Scientist: The target is a type II toxin-antitoxin system PemK/MazF family toxin from Alphaproteobacteria: MKRGAVVLAVVPGEYGKPRPAVVVQSNLFIPHHPSIIICPITSELQDTPISRLPVHSTKKNGLHLPSEIMIDKVIALHRKRIGPVIGALDEDTMLQLSRLLATFLGIAG

The starting antibody Fv, numbered sequentially along each chain, is: VH: EVQLVESGAEVKKPGSSVKVSCKASGDYFNFYPISWVRQAPGQGLEWMGGIKIIDDIPNYAQKFQGRVTITADESTSTAYMELSSLRSEDTAVYYCARVDHKLGKDDPGHLFMDVWGQGTTVTVSS VL: QSALTQPASVSGSLGQSVTISCTGSSSDIGKYSDLSWYQQHPGKAPNLMIYDTNRASGVSNRFSGSKSGNTASLTISGLQAEDEADYYCSSYTTGPTDVFGGGTKLTVL

Backbone model:
């Protein structure tokens, strides 16, 4: 599991059904940290440019519907809440996501 | 490659309790819920309850509320179902089943029982 | 307890087709429901046959599932003697909660 992996995850308070999520934690801290930081992915589209990043479904990313990465819902989950890897996002998408995260978290200025 | 192995058959007297274990092999024990389903002789499948292991949240069918306790031990990858105040009507085969998830065409996807234990026969007789 | 209604029995001749119905509420069978079909031979644990309208791995293409309105259907074509079994529909709408239909005994004539 690496940064950019699309996984199934169980987010607290959401009826316990798994949902897709992208791993956004640094690869340096994934192997040994007790938690994994993810952004949930949803097919309930809002088209809100800073808090959501649109992503098309592809065989590589494992998504089946047009979706949005939820930057405003970034969360740390205990490792046990991370299920199987179903795919990965491409480098361009991860660059956009990283920029949006920096903006949303106020670390880009 | 995941398997569910249930504990052996039990013969019990009315008024006693039984605790059936369900040991999972493979990865992701905490991730998947476990359901408990029983079947009396000649009868259909009857859902008793289950547990979201990840949150340690059991849920029980109304018929069994107050008599059934479902737990999980993450360190041994084992789920348990305990049924108290046994009656002759509780004579049945007790199955555990893993609730699996497949990403389908829907978000958040589909849940179903993909792996079943072989069943534990519990006989309640005096 | 069961909100899913199935016929108690159905029968068909070798080589013919049969359909087993499962009727419930829109929350049990509708667009986002987790409907599934299980086959059970005497003395054996149930086997997953259909999840939603998809065949489980290793299941013959003689088995198909469909949904229309509040009714789900399991169709078995080219009936074989080994198809004689009990069939259950099941709905899984939230968490580890499940509902089984009453079951349908299929007799192959």
């Amino acid at each position: 599991m690496k940064r950019g992996a699309v996984v199934l995850a169980v987010v607290p308070g959401e009826y316990g059904k798994p949902r897709p999520a992208v791993v956004v934690q640094s690869n340096l801290f994934i192997p040994h940290h007790p938690s994994i930081i993810i952004c949930p992915i949803t097919s309930e589209l809002q088209d809100t440019p800073i808090s959501r990043l649109p992503v098309h479904s592809t065989k590589k990313n494992g998504l089946h519907l047009p979706s949005e990465i939820m930057i405003d819902k970034v969360i740390a989950l205990h490792r046990k809440r991370i299920g199987p890897v179903i795919g990965a996002l491409d480098e361009d998408t991860m660059l956009q996501l990283s920029r949006l995260l920096a903006t949303f978290l106020g670390i880009a200025g | 490659e995941v398997q569910l192995v249930e504990s052996g058959a039990e013969v019990k007297k009315p008024g006693s309790s039984v605790k059936v274990s369900c040991k999972a092999s493979g990865d992701y024990f905490n991730f998947y819920p476990i359901s408990w389903v029983r079947q009396a002789p000649g009868q259909g499948l009857e859902w008793m309850g289950g547990i979201k292991i990840i949150d340690d949240i059991p849920n029980y069918a109304q018929k069994f509320q107050g008599r059934v306790t479902i737990t999980a031990d993450e360190s041994t990858s084992t789920a348990y179902m305990e049924l108290s105040s046994l009656r002759s009507e509780d004579t049945a085969v007790y199955y555990c089943a893993r609730v699996d998830h497949k990403l389908g065409k829907d978000d958040p996807g589909h849940l179903f029982m993909d792996v079943w234990g072989q069943g534990t026969t519990v006989t309640v007789s005096s | 307890q069961s909100a899913l209604t199935q016929p108690a029995s159905v029968s068909g001749s070798l080589g013919q087709s049969v359909t087993i119905s499962c009727t419930g509420s829109s929350s049990d069978i509708g667009k986002y429901s987790d409907l599934s079909w299980y086959q059970q031979h005497p003395g054996k644990a149930p086997n997953l046959m259909i999840y939603d309208t998809n065949r489980a791995s290793g299941v013959s293409n003689r088995f198909s599932g469909s949904k229309s309105g509040n009714t789900a259907s399991l169709t078995i074509s080219g009936l074989q003697a080994e198809d004689e079994a009990d069939y259950y529909c099941s709905s899984y709408t939230t968490g580890p909660t499940d509902v089984f239909g009453g079951g349908t005994k299929l007799t192959v004539l």

Colleague: Every structure and effect on binding here is predicted, not measured.

Scientist: Suppose heavy Y28L, F31W and G104P are introduced. What happens to binding?

Colleague: It is predicted to weaken sharply. Originally, heavy F31 nestles among target L8, A9, V10, P18 and R81 through P84, while heavy Y28 covers target G83 and P84. The mutant has no reliable pose. Disturbing that aromatic pair may be responsible, but heavy P104 could also distort its loop.

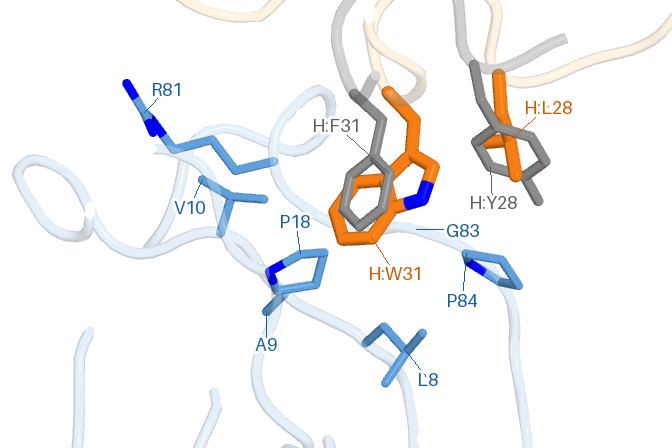
Heavy F31W and Y28L near target V10, P18 and P84, with old side chains gray, new ones orange and target residues blue. Dashes in these pictures mark polar contacts in a single prediction; the text follows the consensus of the predictions, so the two can differ.

Scientist: Could heavy D107S give a tighter hold?

Colleague: No, the predicted hold stays similar. This CDR-H3 aspartate only grazes target R19, P20 and I41 through S43, and serine merely brushes target K17. The starting design remains the incumbent.

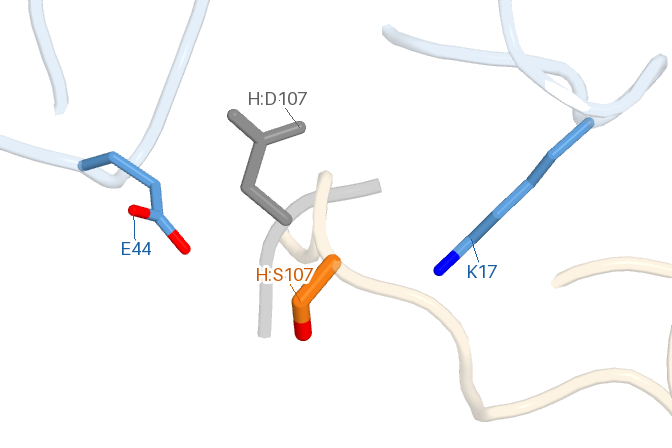
Heavy D107S overlaid near target K17 and E44.

Scientist: What do heavy D55S, L103F and L111T do to the interaction?

Colleague: Nothing notable is predicted, so they are dropped. Heavy S55 loses the salt bridge to target R81, and heavy T111 only skims target K17. Heavy 103 keeps target L8 but trades I86 and a backbone hydrogen bond to H64 for P18 through P20, perhaps compensating.

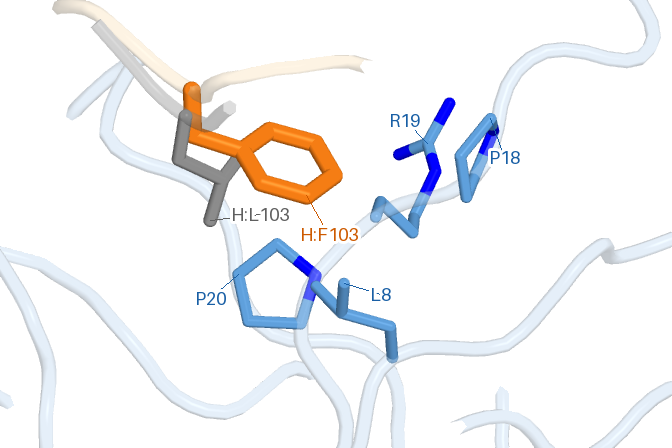
Heavy L103F overlaid near target L8, P18, R19 and P20.

Scientist: Suppose the binder carries heavy F31S, D55W and P108L?

Colleague: Predicted binding is far weaker, with no dependable pose. Serine cannot fill the space of heavy F31's ring, but the contacts of heavy D55 with target R81 and heavy P108 with target K17 are also at stake.

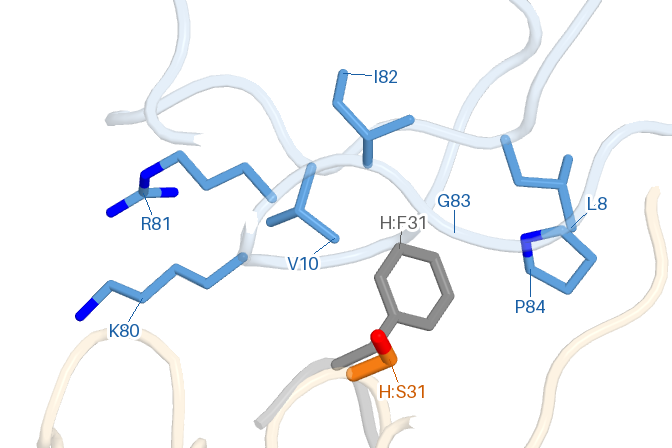
Heavy F31S overlaid near target L8, V10 and I82.

Scientist: Could heavy N30F and L103Y with light D34K tighten the hold?

Colleague: No, the modelled hold is similar, and the incumbent stays. Heavy Y103 rests against target L8 and P20, while heavy F30 finds no steady partner. Target K17 loses its salt bridge to light D34 and its packing with heavy L111, suggesting neither is indispensable.

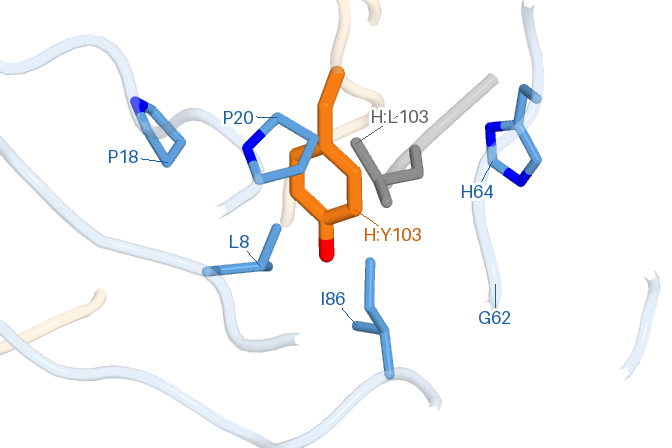
Heavy L103Y near target L8, P20, H64 and I86.

Scientist: Say what heavy D55W does alone.

Colleague: It greatly loosens the predicted interaction, leaving the pose uncertain. This CDR-H2 aspartate pairs with target R81. Since the mutant containing serine tolerates losing that bridge, tryptophan's bulk seems the likelier problem.

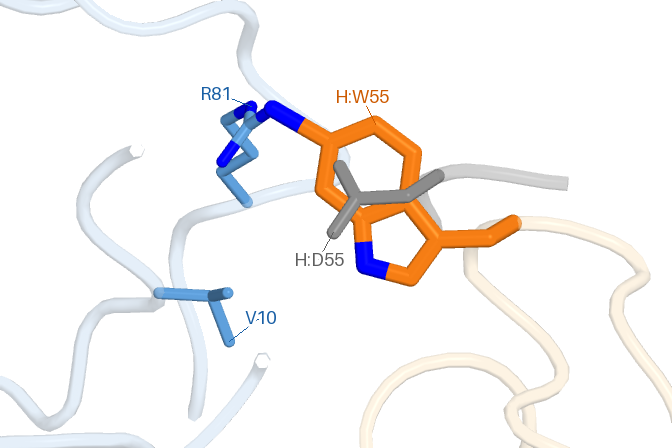
Heavy D55W near target V10 and R81.

Scientist: What happens with heavy I54T, D107N and G109Y?

Colleague: Binding is expected to weaken. Heavy I54 lies against target V10, K80 and R81, whereas the other two positions hardly reach the target. Threonine offers less nonpolar surface, but without a trustworthy pose that explanation is tentative.

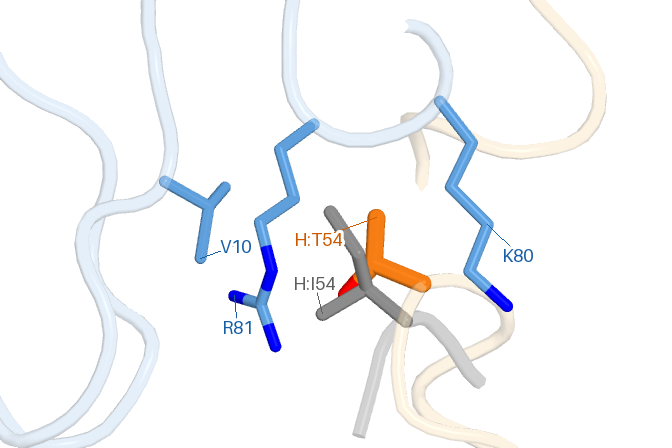
Heavy I54T near target V10, K80 and R81.

Scientist: Could heavy I54D, L103Q and P108V strengthen the grip?

Colleague: No, the computed grip is much looser, with no convincing placement. Heavy I54 and L103 normally meet hydrophobic target residues, V10 for the former and L8 and I86 for the latter. Polar replacements may be costly to bury there.

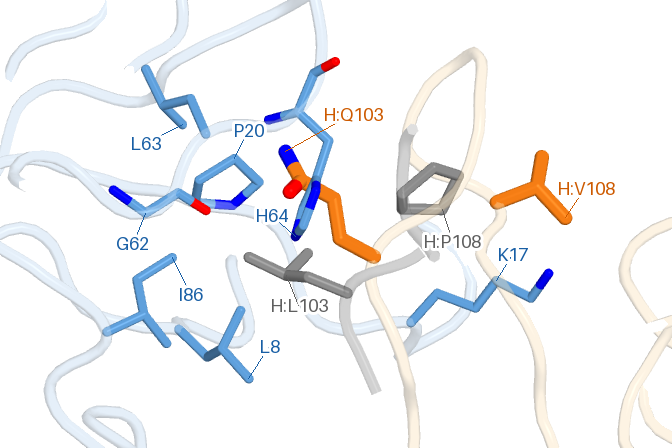
Heavy L103Q and P108V overlaid near target L8, K17 and I86.

Scientist: How do heavy F31V, I54Y and P108L affect the interaction?

Colleague: They loosen it severely in the prediction, and no clear pose emerges. Heavy F31 and I54 share target V10 and R81. Shrinking one and enlarging the other may spoil the fit, though no mutation is isolated.

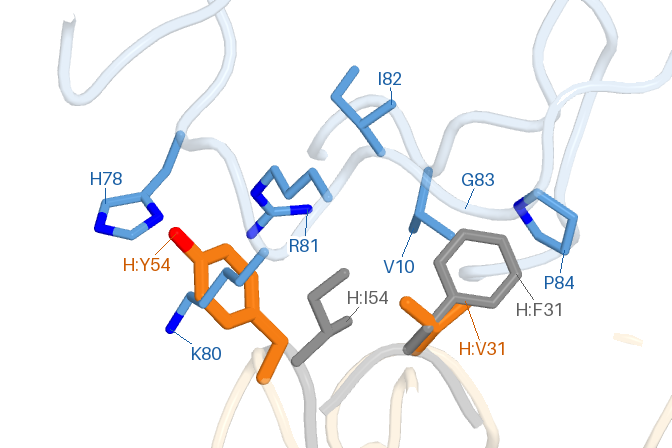
Heavy F31V and I54Y overlaid near target V10, K80 and R81.

Scientist: Suppose heavy Y32V, K52L and L111D go in?

Colleague: Predicted binding weakens. In the incumbent, these residues respectively graze target P84, lean on G16 and lie along K17. Aspartate might seem a natural partner for that lysine, but the mutant's pose is too uncertain to reveal any pairing or explain the loss.

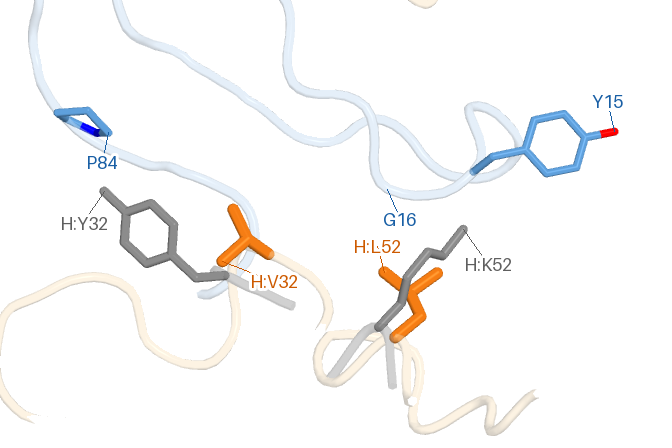
Heavy K52L and Y32V near target Y15, G16 and P84.

Scientist: Could heavy G104T, D106G and P108Q give a tighter hold?

Colleague: Yes, the predicted hold is tighter, and this becomes the incumbent. Heavy 106 goes from brushing target L65 to making a backbone hydrogen bond with S43, perhaps helped by glycine's flexibility. Heavy T104 now grazes target L65, and heavy Q108 sits more lightly on target K17. The gain comes despite heavy D107 approaching the like-charged target E44, and credit belongs to the set.

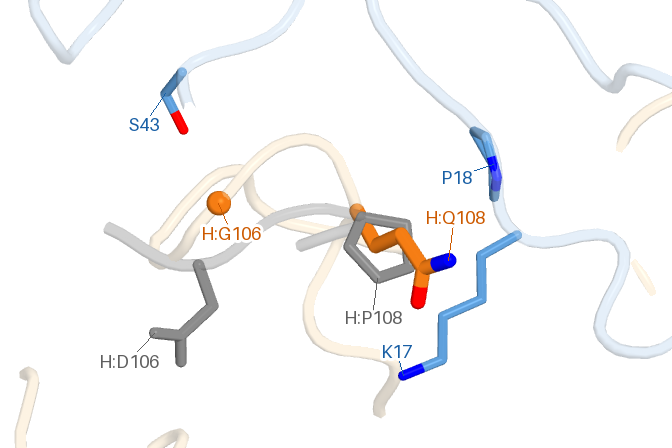
Heavy D106G and P108Q overlaid near target K17, P18 and S43.

Scientist: Say what heavy H101Y does to that incumbent.

Colleague: It tightens the modelled interaction and is kept. Like histidine, tyrosine contacts target L8 and P18, but it adds a hydrogen bond to the P18 backbone, a plausible source of the gain. Heavy L103 meanwhile exchanges target L8 for L63.

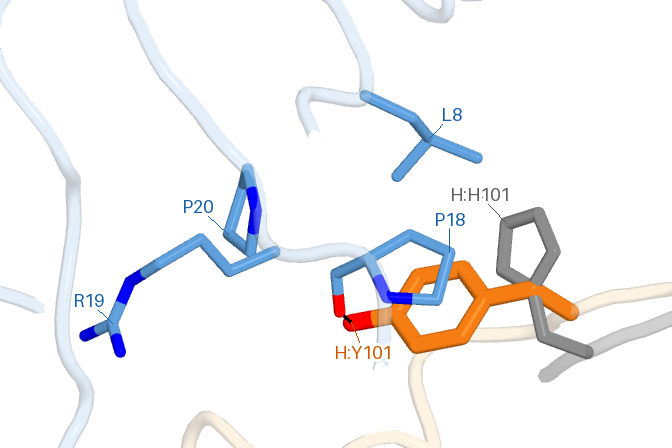
Heavy H101Y near target L8, P18, R19 and P20.

Scientist: What if heavy Y28L, F31Y and Y101E are introduced?

Colleague: Binding is predicted to fall steeply, with no credible pose. Heavy 28 loses its ring beside target P84, heavy 31 brings a hydroxyl to a largely nonpolar patch, and heavy 101 puts a charge by target L8 and P18. Any could contribute.

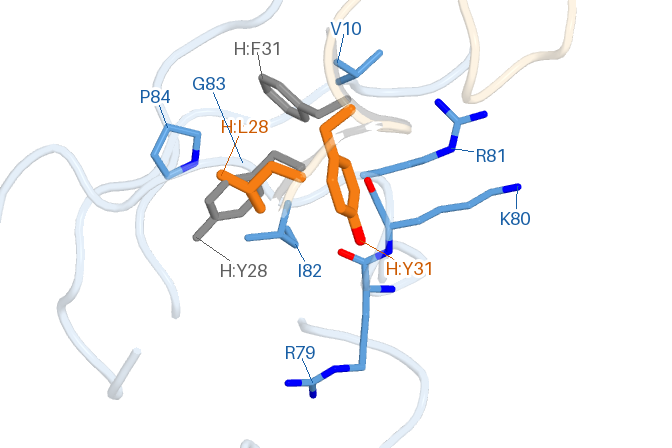
Heavy F31Y and Y28L overlaid near target V10, G83 and P84.

Scientist: Could heavy D100G and Y101V with light G95P improve the hold?

Colleague: Yes, the computed hold improves, making this the incumbent. Light P95 meets target Y15, where glycine had no lasting contact, and proline rings often sit well against aromatics. Heavy V101 keeps target P18 but loses L8 and the hydrogen bond, so that bond appears dispensable. Heavy L103 returns from target L63 to L8. Heavy 100 has no steady contact either way, and the individual contributions remain unresolved.

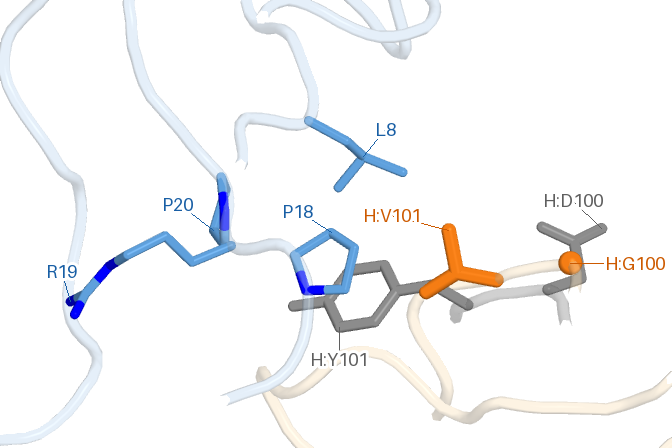
Heavy Y101V and D100G near target L8 and P18.

Scientist: What do heavy Y28W and I54R with light T94R do?

Colleague: They loosen the predicted interaction. Heavy W28 loses target G83 and P84, and heavy F31 loses target L8 and A9. Heavy R54 hydrogen-bonds to the target G16 backbone, but replaces packing against target R81 with a potentially repulsive positive charge. Light 94 retains contact with target Y15.

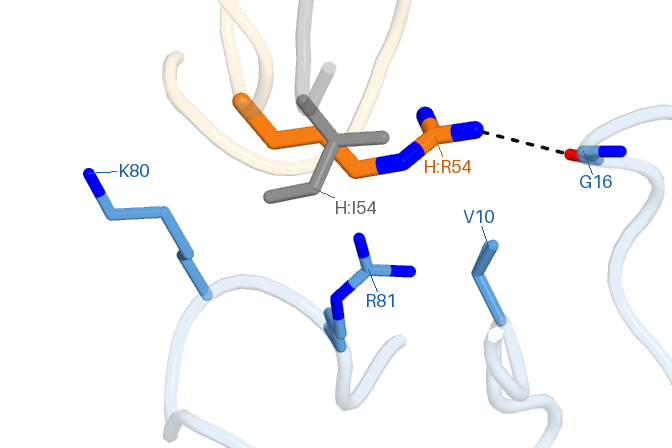
Heavy I54R near target V10, G16, K80 and R81.

Scientist: Suppose the incumbent receives heavy D55Y, G106L and D107G?

Colleague: Binding is expected to weaken. Heavy Y55 contacts target V10, G16 and R81, but a hydrogen bond replaces the R81 salt bridge, and heavy I54 loses target K80. Heavy L106 makes a backbone hydrogen bond to target S43, which the incumbent no longer has, while heavy 107 stays peripheral. Bulk at heavy 55 is again a suspect.

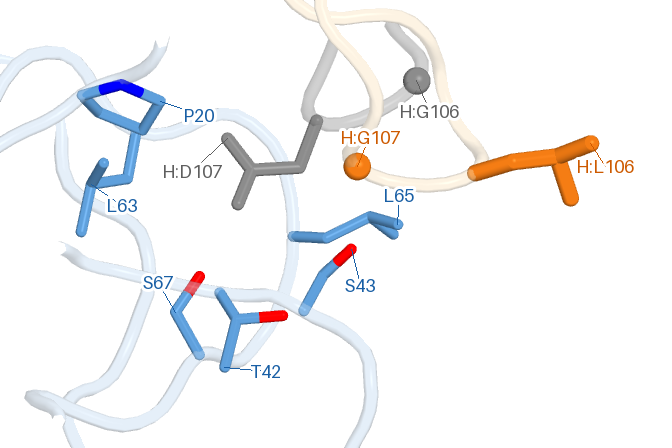
Heavy D107G and G106L near target T42, S43 and L65.

Scientist: Which design comes out best overall?

Colleague: The one with heavy D100G, H101V, G104T, D106G and P108Q plus light G95P. It is predicted to bind far better than the start, with a confidently modelled interface: VH: EVQLVESGAEVKKPGSSVKVSCKASGDYFNFYPISWVRQAPGQGLEWMGGIKIIDDIPNYAQKFQGRVTITADESTSTAYMELSSLRSEDTAVYYCARVGVKLTKGDQGHLFMDVWGQGTTVTVSS VL: QSALTQPASVSGSLGQSVTISCTGSSSDIGKYSDLSWYQQHPGKAPNLMIYDTNRASGVSNRFSGSKSGNTASLTISGLQAEDEADYYCSSYTTPPTDVFGGGTKLTVL

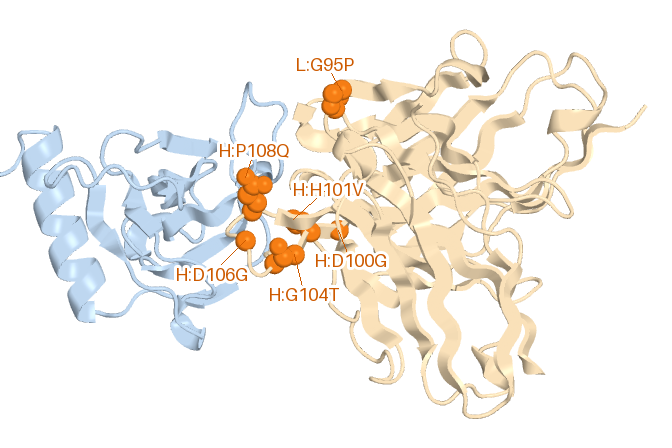
The final complex, with the target pale blue, the binder pale orange and side chains differing from the start as orange spheres.

Scientist: What does this target want from a binder?

Colleague: The predictions favor phenylalanine at heavy 31 against the patch around target V10 and I82, flanked by tyrosine at heavy 28. Beside target K80 and R81, they favor nonpolar heavy I54 and small, acidic heavy D55, with heavy E74 bridging to K80. Heavy 101 suits tyrosine or valine against target P18, and heavy 103 suits leucine near target L8, with aromatics apparently tolerated. Light T94 and P95 cover target Y15, while the contacts with target K17 seem more negotiable. Heavy T104, G106 and Q108 are favored as a group.

The clearest thing to avoid is tryptophan at heavy 55. Replacing heavy Y28, F31 or I54 also looks unfavorable, although that evidence comes entirely from combined mutations.